A protein surface that mixes oily side chains with carboxylates and amides poses a double problem. A binder has to cover the nonpolar groups, yet any polar group it strips of water needs a new partner. The site considered here, formed by helices, strands and loops of a VOC family protein from Pseudoalteromonas, is such a surface.

Target sequence: MSNPFHLSLVVPELRLSEEFYVNFLGCKKGRDTGKWIDIIFFGHQLTLHQETETMKAQSIDHFGVILEKAEWLSIIQKVEVDTLPFVLPPNEKTNDDNSESGKFIINDPAGNLIEFKFYKKSPLIIVS

The binder is a nanobody of 117 residues, whose variable loops are called CDR1, CDR2 and CDR3. Residues are numbered sequentially along each chain, not by an antibody scheme.

Starting sequence: QVQLQESGGGLVEAGGSLRLSCLGSGLTSVFLLVGWFRQAPGKEREFVASILLRTGITNYADSVKGRFTISRDNAKNTVYLQMSSLKPEDTAVYYCAGFHPRRLLVWGQGTQVTVSS

Computed backbone of the complex, before any changes:
């Protein structure tokens, strides 16, 4: 019943970004027009557009996803196996309500900052 | 400073073969993935092939499948593009590029491939 989030990014080399999201991160690809593609980014729609003379990247601070802890740890393992440095190393903390959370940040090939988080108890999202 | 250097371009007759090389400091040990791209005069740059350097997973543009092979030699810190059954439409400047963990997208200078009929 929830509405998936949508994000659109312009990237300098579409197929290098595709390889990162699909084969390194393990996302599935949706539509592919050659000029843009959809990545099924952990249940959300991430559309990547090939940069052109008239379509340039816009700067964003970062984006990301909240994962179950097990999947959050599995991404860390992939990053460590391939020796991709963290922009922000994985860190965990105990929140004021004694729940656990953690986060880390990596780059994609275009230089976008991707933040991966987990919450043991979801603070402001729908609890199922 | 990390730089990529292509080599192996040149003039070749249709049906011939060439092997392009991409060399760079830490190419096979530090980069996450490497790709080959080409640009013919008056056309947009297009993807040719890529390799994930840790796993060896490869991907190819439809126009080159079965004719081109991307590979690596870890001992020489080199990624190759073996081109076979070359056609005049393969004429282009060929570039290697890759995802470096600190420099992000890194490009080579390009090498000319000319296929005569």
């Amino acid at each position: 019943m929830s509405n998936p989030f949508h994000l659109s990014l312009v990237v300098p080399e579409l197929r290098l970004s595709e390889e990162f999201y699909v084969n390194f991160l393990g996302c599935k690809k949706g539509r592919d027009t050659g000029k843009w593609i959809d990545i099924i980014f952990f249940g959300h729609q991430l559309t990547l557009h090939q940069e052109t003379e008239t379509m340039k990247a816009q700067s964003i601070d970062h984006f990301g996803v909240i994962l179950e802890k097990a999947e959050w740890l599995s991404i860390i393992q992939k990053v460590e196996v391939d020796t991709l440095p963290f922009v922000l190393p994985p860190n965990e903390k105990t929140n004021d309500d004694n729940s656990e959370s953690g986060k880390f940040i990596i780059n994609d090939p275009a230089g976008n900052l991707i933040e991966f988080k987990f919450y043991k108890k979801s603070p402001l999202i729908i609890v199922s | 400073q990390v730089q990529l250097q292509e080599s192996g371009g040149g003039l070749v007759e249709a049906g011939g073969s060439l092997r392009l090389s991409c060399l760079g400091s830490g190419l096979t040990s530090v980069f996450l993935l490497v790709g080959w791209f080409r640009q013919a005069p008056g056309k947009e740059r297009e993807f040719v092939a890529s390799i994930l350097l840790r796993t060896g997973i490869t991907n190819y543009a439809d126009s080159v499948k079965g004719r081109f092979t991307i590979s690596r030699d870890n001992a020489k810190n080199t990624v190759y593009l073996q081109m076979s059954s070359l056609k005049p439409e393969d004429t282009a400047v060929y570039y290697c590029a890759g995802f470096h963990p600190r420099r992000l997208l890194v490009w080579g200078q390009g090498t000319q491939v000319t296929v005569s009929s």

All structures and effects on binding described here are computed predictions, not laboratory measurements. Each variant makes one or more swaps in the template, the best binder so far, and is compared with it.

## Variant 1: positions 33, 101 and 105

Swapping Leu33 to Met, Pro101 to Phe and Leu105 to Trp appears detrimental to predicted binding. In the template, Leu33 rests against target Leu16 and Glu19, Pro101 against target Pro85, and Leu105 against target Pro12. The variant cannot be placed reliably on the target. The new aromatic rings may be too bulky, but no swap can be blamed individually.

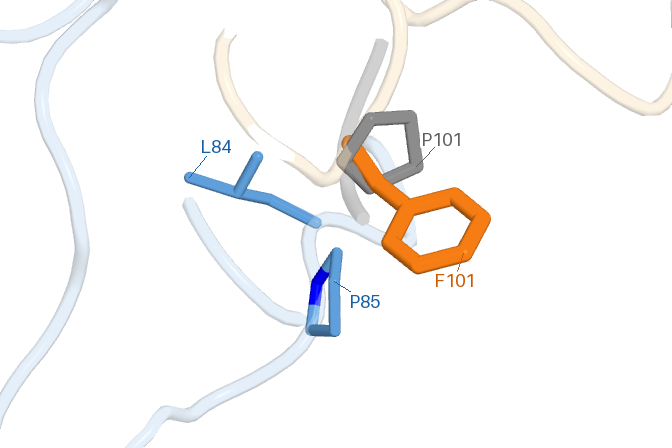
Pro101 to Phe near target Leu84 and Pro85, with the old side chain gray, the new one orange and target residues blue. Dashes in these pictures mark polar contacts in a single prediction; the description keeps to bonds found in a majority of the models.

## Variant 2: positions 33 and 50

With Leu33 to Met and Ser50 to Arg, the binder is predicted to be looser than the template. Both original residues touch target Glu19. Arginine could in principle pair with that carboxylate, but no dependable complex emerges, so an opposite charge nearby does not guarantee a gain.

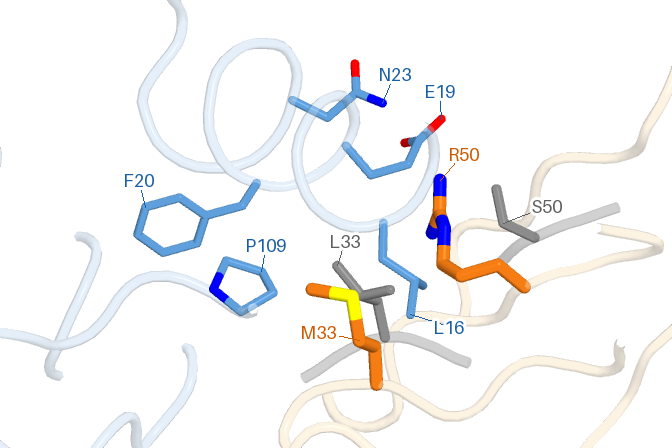
Leu33 to Met and Ser50 to Arg, with target Leu16, Glu19, Phe20 and Asn23.

## Variant 3: positions 99, 104 and 105

With Phe99 to Val, Leu104 to Phe and Leu105 to Arg, the modelled hold on the target loosens. The template's Phe99 lies among target Phe20, Leu84, Asp108 and Pro109, while Leu104 meets target Asn107 and Gly111. Valine would plausibly underfill the space left by the ring, though the variant's placement is uncertain and the other swaps may contribute.

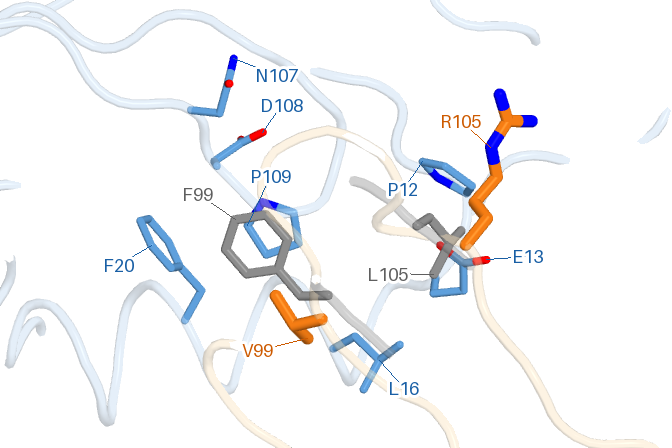
Phe99 to Val and Leu105 to Arg, with target Pro12, Glu13, Phe20 and Pro109.

## Variant 4: positions 32 and 53

In predicted binding, the variant with Leu32 to Ile and Leu53 to Ile is improved. Binder residue 32 keeps target Phe24 and Asp82 as neighbours and trades target Phe20 for Leu84. Residue 53 has no lasting contact in either form.

Elsewhere, binder Phe47 reaches target Glu19, and binder Arg54 gains a hydrogen bond to target Thr83, giving up its salt bridge to target Asp82 and its bond to the backbone of target Val81. Moving a methyl branch may thus shift how the wider interface settles. This variant becomes the template.

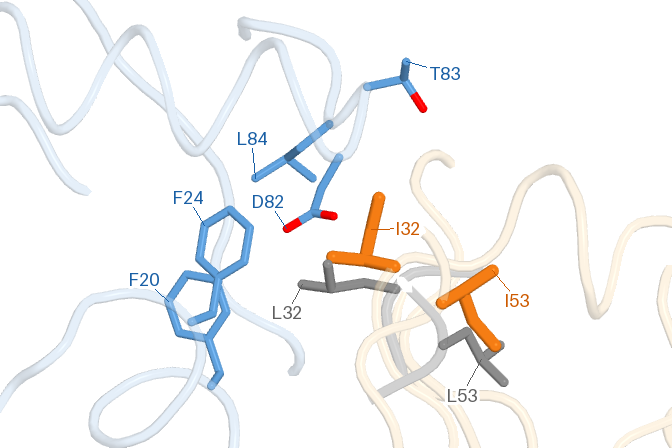
Leu32 to Ile and Leu53 to Ile, with target Phe20, Phe24, Asp82 and Leu84.

## Variant 5: positions 32, 50 and 98

By the calculation, Ile32 to Leu, Ser50 to Thr and Gly98 to Ile compromise binding severely. In the template, Ser50 hydrogen-bonds to target Glu19 and Gly98 grazes target Leu16. The variant finds no clear position on the target. Since glycine has no side chain, crowding by the new isoleucine is one possible cause.

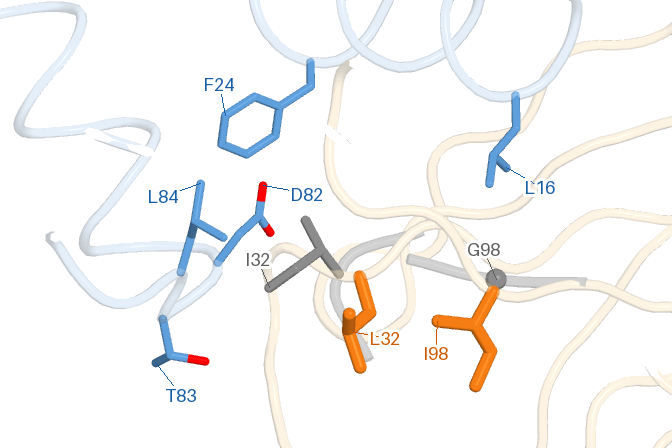
Ile32 to Leu and Gly98 to Ile, laid onto the template's pose, with target Leu16, Phe24, Asp82 and Leu84.

## Variant 6: positions 52 and 54

Following Leu52 to Met and Arg54 to His, the binder is expected to bind about as tightly as the template. Methionine covers target Asn23 and Phe24 as leucine does. Histidine loses arginine's contacts with target Val81 and Thr83 but hydrogen-bonds to the backbone of target Asp82, perhaps a fair exchange. Neither swap is kept.

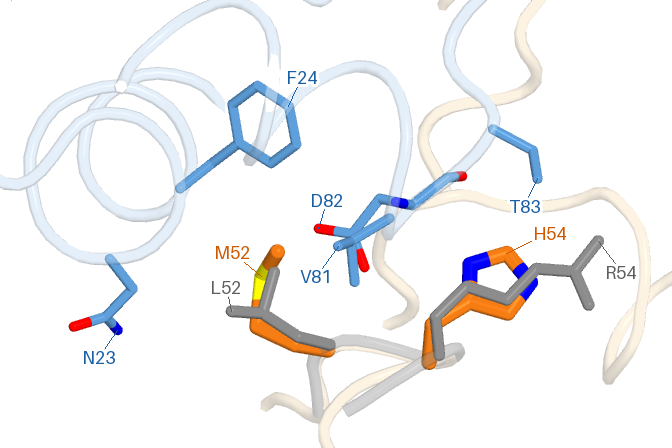
Arg54 to His and Leu52 to Met, with target Asn23, Phe24, Val81, Asp82 and Thr83.

## Variant 7: position 99

Phe99 to Lys appears highly detrimental to predicted binding. The template's ring contacts target Phe20, Leu84, Asn107, Asp108 and Pro109, and with lysine there is no trustworthy model of the complex. Here the loss belongs to a single swap. A flexible, charged chain is probably a poor substitute for a flat ring among nonpolar groups, even with an aspartate nearby.

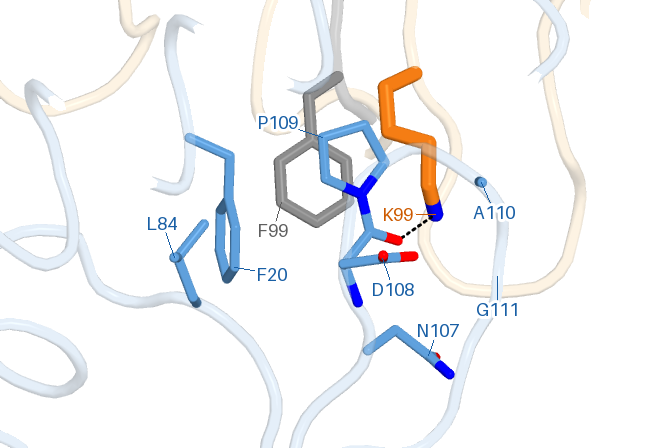
Phe99 to Lys, with target Phe20, Leu84, Asn107, Asp108 and Pro109.

## Variant 8: positions 32, 52 and 104

A binder carrying Ile32 to Leu, Leu52 to Trp and Leu104 to Gly is predicted to be far looser than the template. Its contacts cannot be assigned with confidence. Glycine removes the side chain that meets target Asn107 and Gly111, and tryptophan may be too large for the space beside target Asn23 and Phe24.

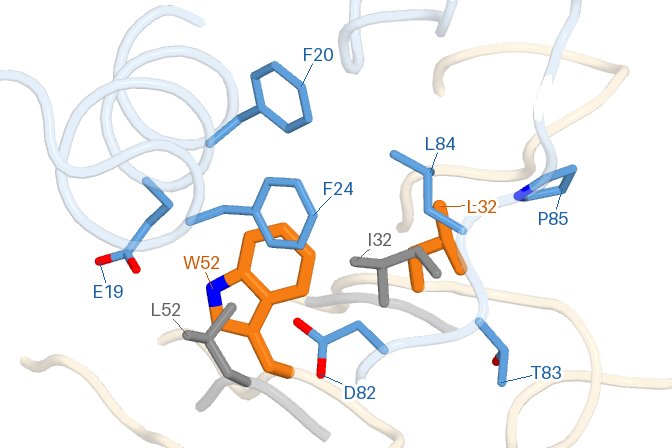
Ile32 to Leu and Leu52 to Trp, with target Glu19, Phe20, Phe24 and Asp82.

## Variant 9: positions 50, 98 and 104

With Ser50 to Thr, Gly98 to Asn and Leu104 to Ile, the computed hold on the target loosens, and the binder's orientation becomes uncertain. As in variant 5, a side chain is added near target Leu16 and the serine that bonds to target Glu19 is enlarged. Space may be tight at either spot, but these variants do not separate the two.

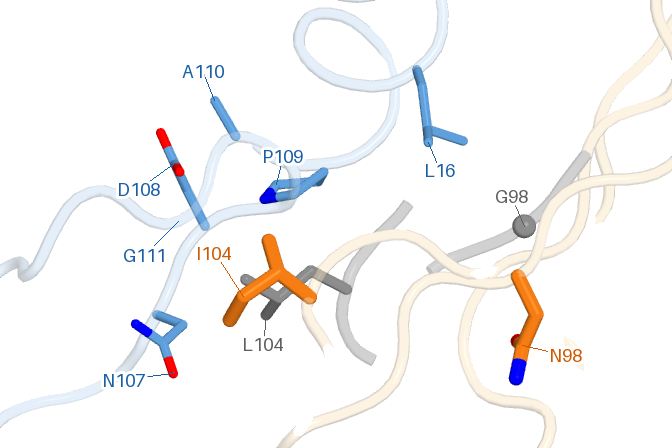
Leu104 to Ile and Gly98 to Asn, with target Leu16, Asn107, Pro109 and Gly111.

## Variant 10: position 102

The Arg102 to Ile variant is improved in predicted binding. Neither side chain touches the target steadily, and binder Phe37 and Leu52 lose contact with target Glu13 and Asn23, respectively. The contacts do not explain the gain. Ile102 enters the template.

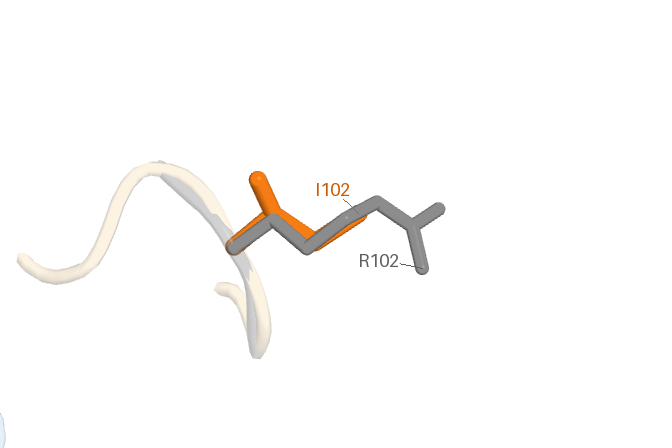
Arg102 to Ile, with no target residue close enough to be drawn.

## Variant 11: positions 30, 57 and 101

By the calculation, Val30 to Asp, Ile57 to Lys and Pro101 to Lys boost binding greatly. Where Pro101 meets only target Pro85, Lys101 lies along target Thr83, Leu84 and Pro85 and hydrogen-bonds to target Thr83 and the backbone of target Asp82. Lys57, unlike the isoleucine, reaches target Asn23 and bonds to it. Residue 30 remains without a steady partner, while binder Arg54 recovers its salt bridge to target Asp82.

Lysine may suit these spots because its methylene groups can cover nonpolar surface while its tip donates hydrogen bonds. The credit cannot be divided, and all three swaps pass into the template.

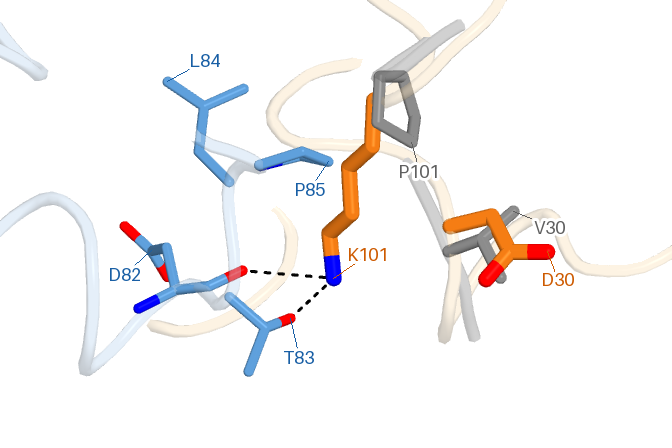
Pro101 to Lys and Val30 to Asp, with target Asp82, Thr83, Leu84 and Pro85.

## Variant 12: positions 33, 50 and 101

Following Leu33 to Phe, Ser50 to Arg and Lys101 to Ser, the binder is expected to bind far less tightly. Phe33 adds contact with target Phe20, and Arg50 forms a salt bridge with target Glu19. Ser101, however, touches only target Pro85 and makes none of lysine's hydrogen bonds. That loss may outweigh the additions, or the larger side chains may fit with strain.

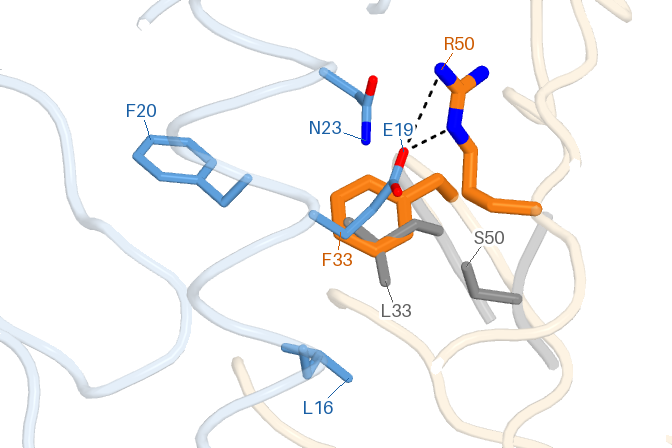
Leu33 to Phe and Ser50 to Arg, with target Leu16, Glu19, Phe20 and Asn23.

## Variant 13: positions 33, 101 and 105

Swapping Leu33 to Asn, Lys101 to Gln and Leu105 to Val appears very harmful to predicted binding, and no well-defined complex results. Asparagine puts a polar amide where leucine covers target Leu16. Glutamine lacks lysine's charge and reach, and valine shortens the side chain facing target Pro12. Any of these could contribute.

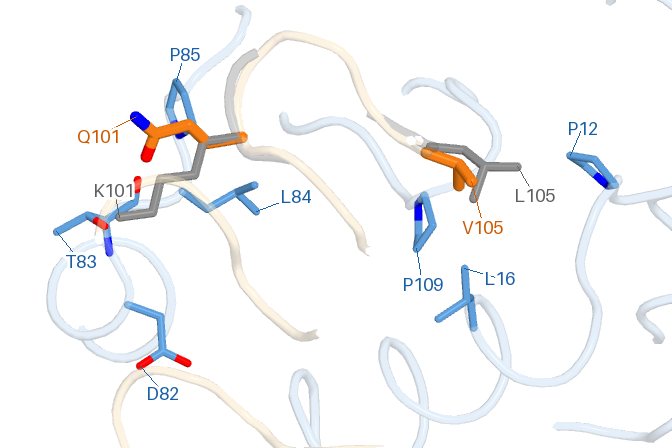
Lys101 to Gln and Leu105 to Val, with target Pro12, Asp82, Thr83, Pro85 and Pro109.

## Variant 14: positions 57 and 99

With Lys57 to Asn and Phe99 to Trp, the prediction is a much looser binder than the template. Asn57 no longer holds target Asn23. Trp99 gains target Leu16 and Phe24 but leaves target Asp108, while binder Ile32 parts from target Phe24 and binder Ser50 from target Glu19. The larger ring may wedge its neighbours away, although its effect is not isolated.

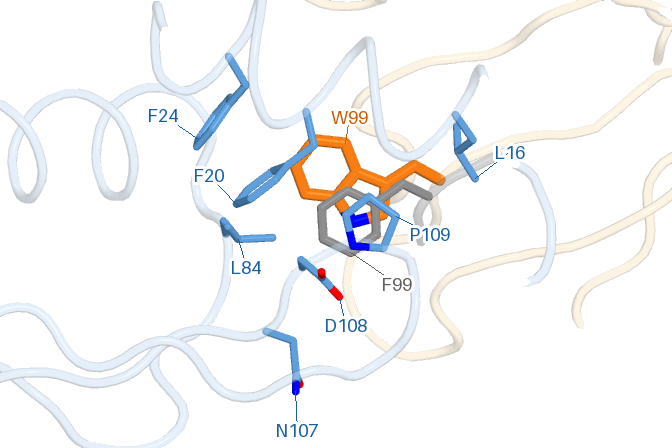
Phe99 to Trp, with target Leu16, Phe20, Phe24, Leu84 and Pro109.

## Variant 15: positions 97 and 104

With Ala97 to Thr and Leu104 to Arg, the modelled hold loosens sharply. Residue 97 only brushes target Leu16 in either form. Arg104 keeps target Asn107 and adds target Gly111, while binder Phe37 shifts from target Leu16 to Arg15. These modest changes do not account for so large a loss.

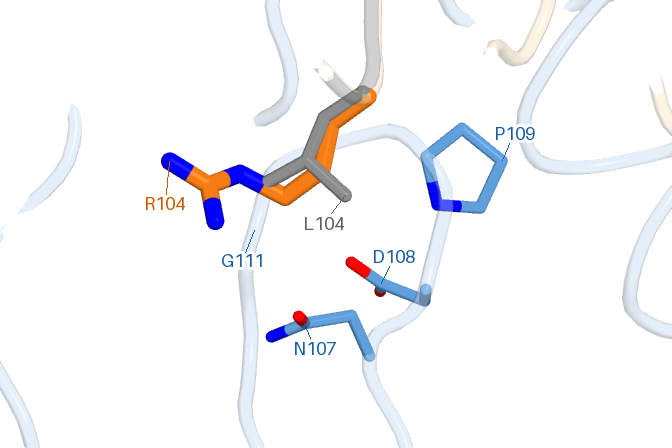
Leu104 to Arg, with target Asn107, Asp108, Pro109 and Gly111.

## Variant 16: positions 29, 32 and 52

Predicted binding is improved in the variant with Ser29 to Arg, Ile32 to Leu and Leu52 to Phe. The template's Leu52 touches only target Asn23, whereas Phe52 spans target Glu19, Asn23 and Phe24. Arg29 just reaches target Thr83, residue 32 lets go of target Leu84, and binder Ser50 loses its hydrogen bond to target Glu19. Broader coverage of the helix by the ring is a plausible, unproven source of the gain. All three swaps are carried forward.

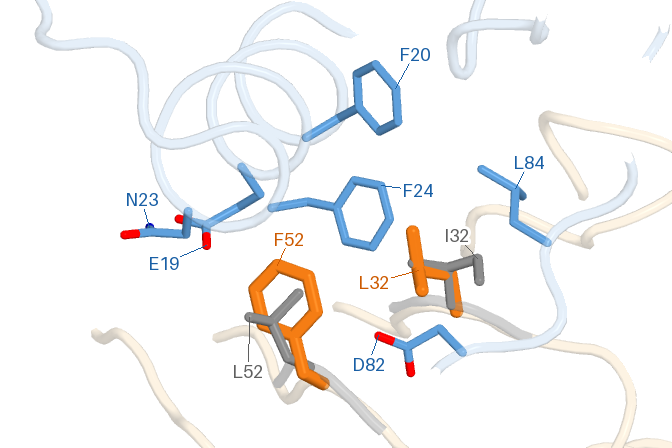
Ile32 to Leu and Leu52 to Phe, with target Glu19, Asn23, Phe24, Asp82 and Leu84.

## Variant 17: position 104

In the model, Leu104 to His appears neutral for binding. Histidine retains target Asn107 and adds target Gly111, and binder Leu105 gains a backbone hydrogen bond with target Pro109. Binder Phe37 loses target Leu16, so gains and losses may cancel. The template keeps leucine.

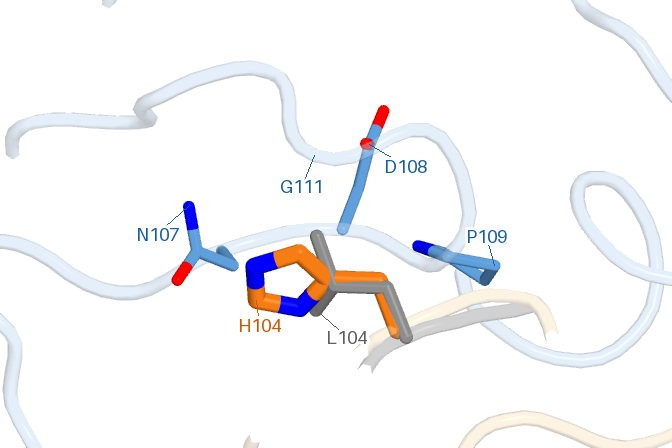
Leu104 to His, with target Asn107, Asp108, Pro109 and Gly111.

## Variant 18: positions 50, 54 and 101

Following Ser50 to Asn, Arg54 to Phe and Lys101 to Asn, the binder is expected to bind much less tightly, and its position on the target is unresolved. Ser50 has only a glancing contact in the template, but Arg54 and Lys101 both engage target Asp82. Removing their positive charges and long reach together is a likely cause.

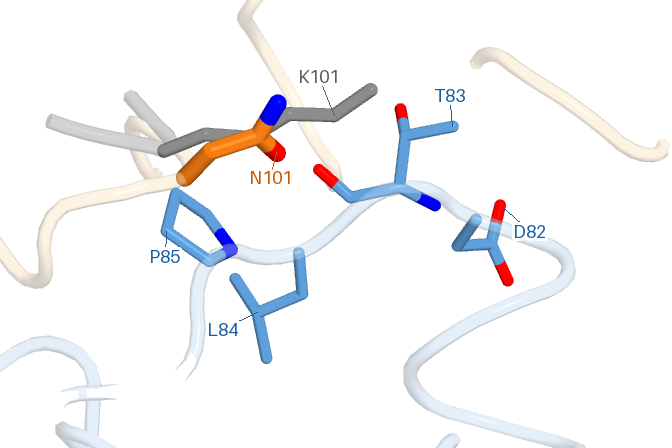
Lys101 to Asn, laid onto the template's pose, with target Asp82, Thr83, Leu84 and Pro85.

## The resulting binder

The best design is variant 16, which has a confidently modelled interface and is predicted to bind far better than the start. It carries Ser29 to Arg, Val30 to Asp, Leu52 to Phe, Leu53 to Ile, Ile57 to Lys, Pro101 to Lys and Arg102 to Ile. Position 32 is back to leucine.

Final sequence: QVQLQESGGGLVEAGGSLRLSCLGSGLTRDFLLVGWFRQAPGKEREFVASIFIRTGKTNYADSVKGRFTISRDNAKNTVYLQMSSLKPEDTAVYYCAGFHKIRLLVWGQGTQVTVSS

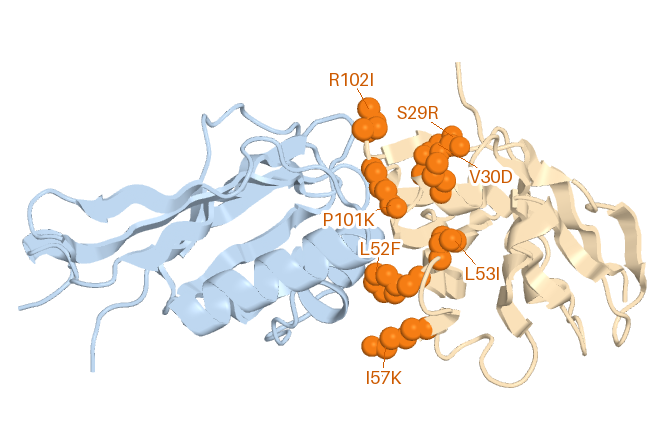
The whole final complex, with the target pale blue, the binder pale orange and the side chains that differ from the start as orange spheres.

## What the site asks of a binder

The predictions favor a nonpolar centre of well-matched size. Binder Phe99 sits against target Phe20, Leu84 and Pro109, and every variant replacing it fares worse. Around it, the favored residues are phenylalanine at 52 and leucine or isoleucine at 32 beside target Phe24, leucine at 33 over target Leu16, and leucine at 105 on target Pro12. Isoleucine is preferred to arginine at 102, and touches target Pro85 in the final model.

For the site's polar groups, the predictions favor hydrogen-bond donors, mostly long and positively charged. Binder Lys101 and Arg54 engage the region of target Asp82, binder Lys57 and Asn59 bond to target Asn23 and Glu19, respectively, and framework Arg45 pairs with target Glu13. Histidine appears tolerated at binder positions 54 and 104.

The clearest swap to avoid is lysine at 99. Enlarging binder Ser50 or Gly98, replacing Leu33 or Leu105, shortening Lys101, and pairing Thr97 with Arg104 are also disfavored, though that evidence comes only from combined swaps. Added contacts, even a salt bridge, do not by themselves mean tighter predicted binding, and each has to be weighed against what the binder gives up elsewhere.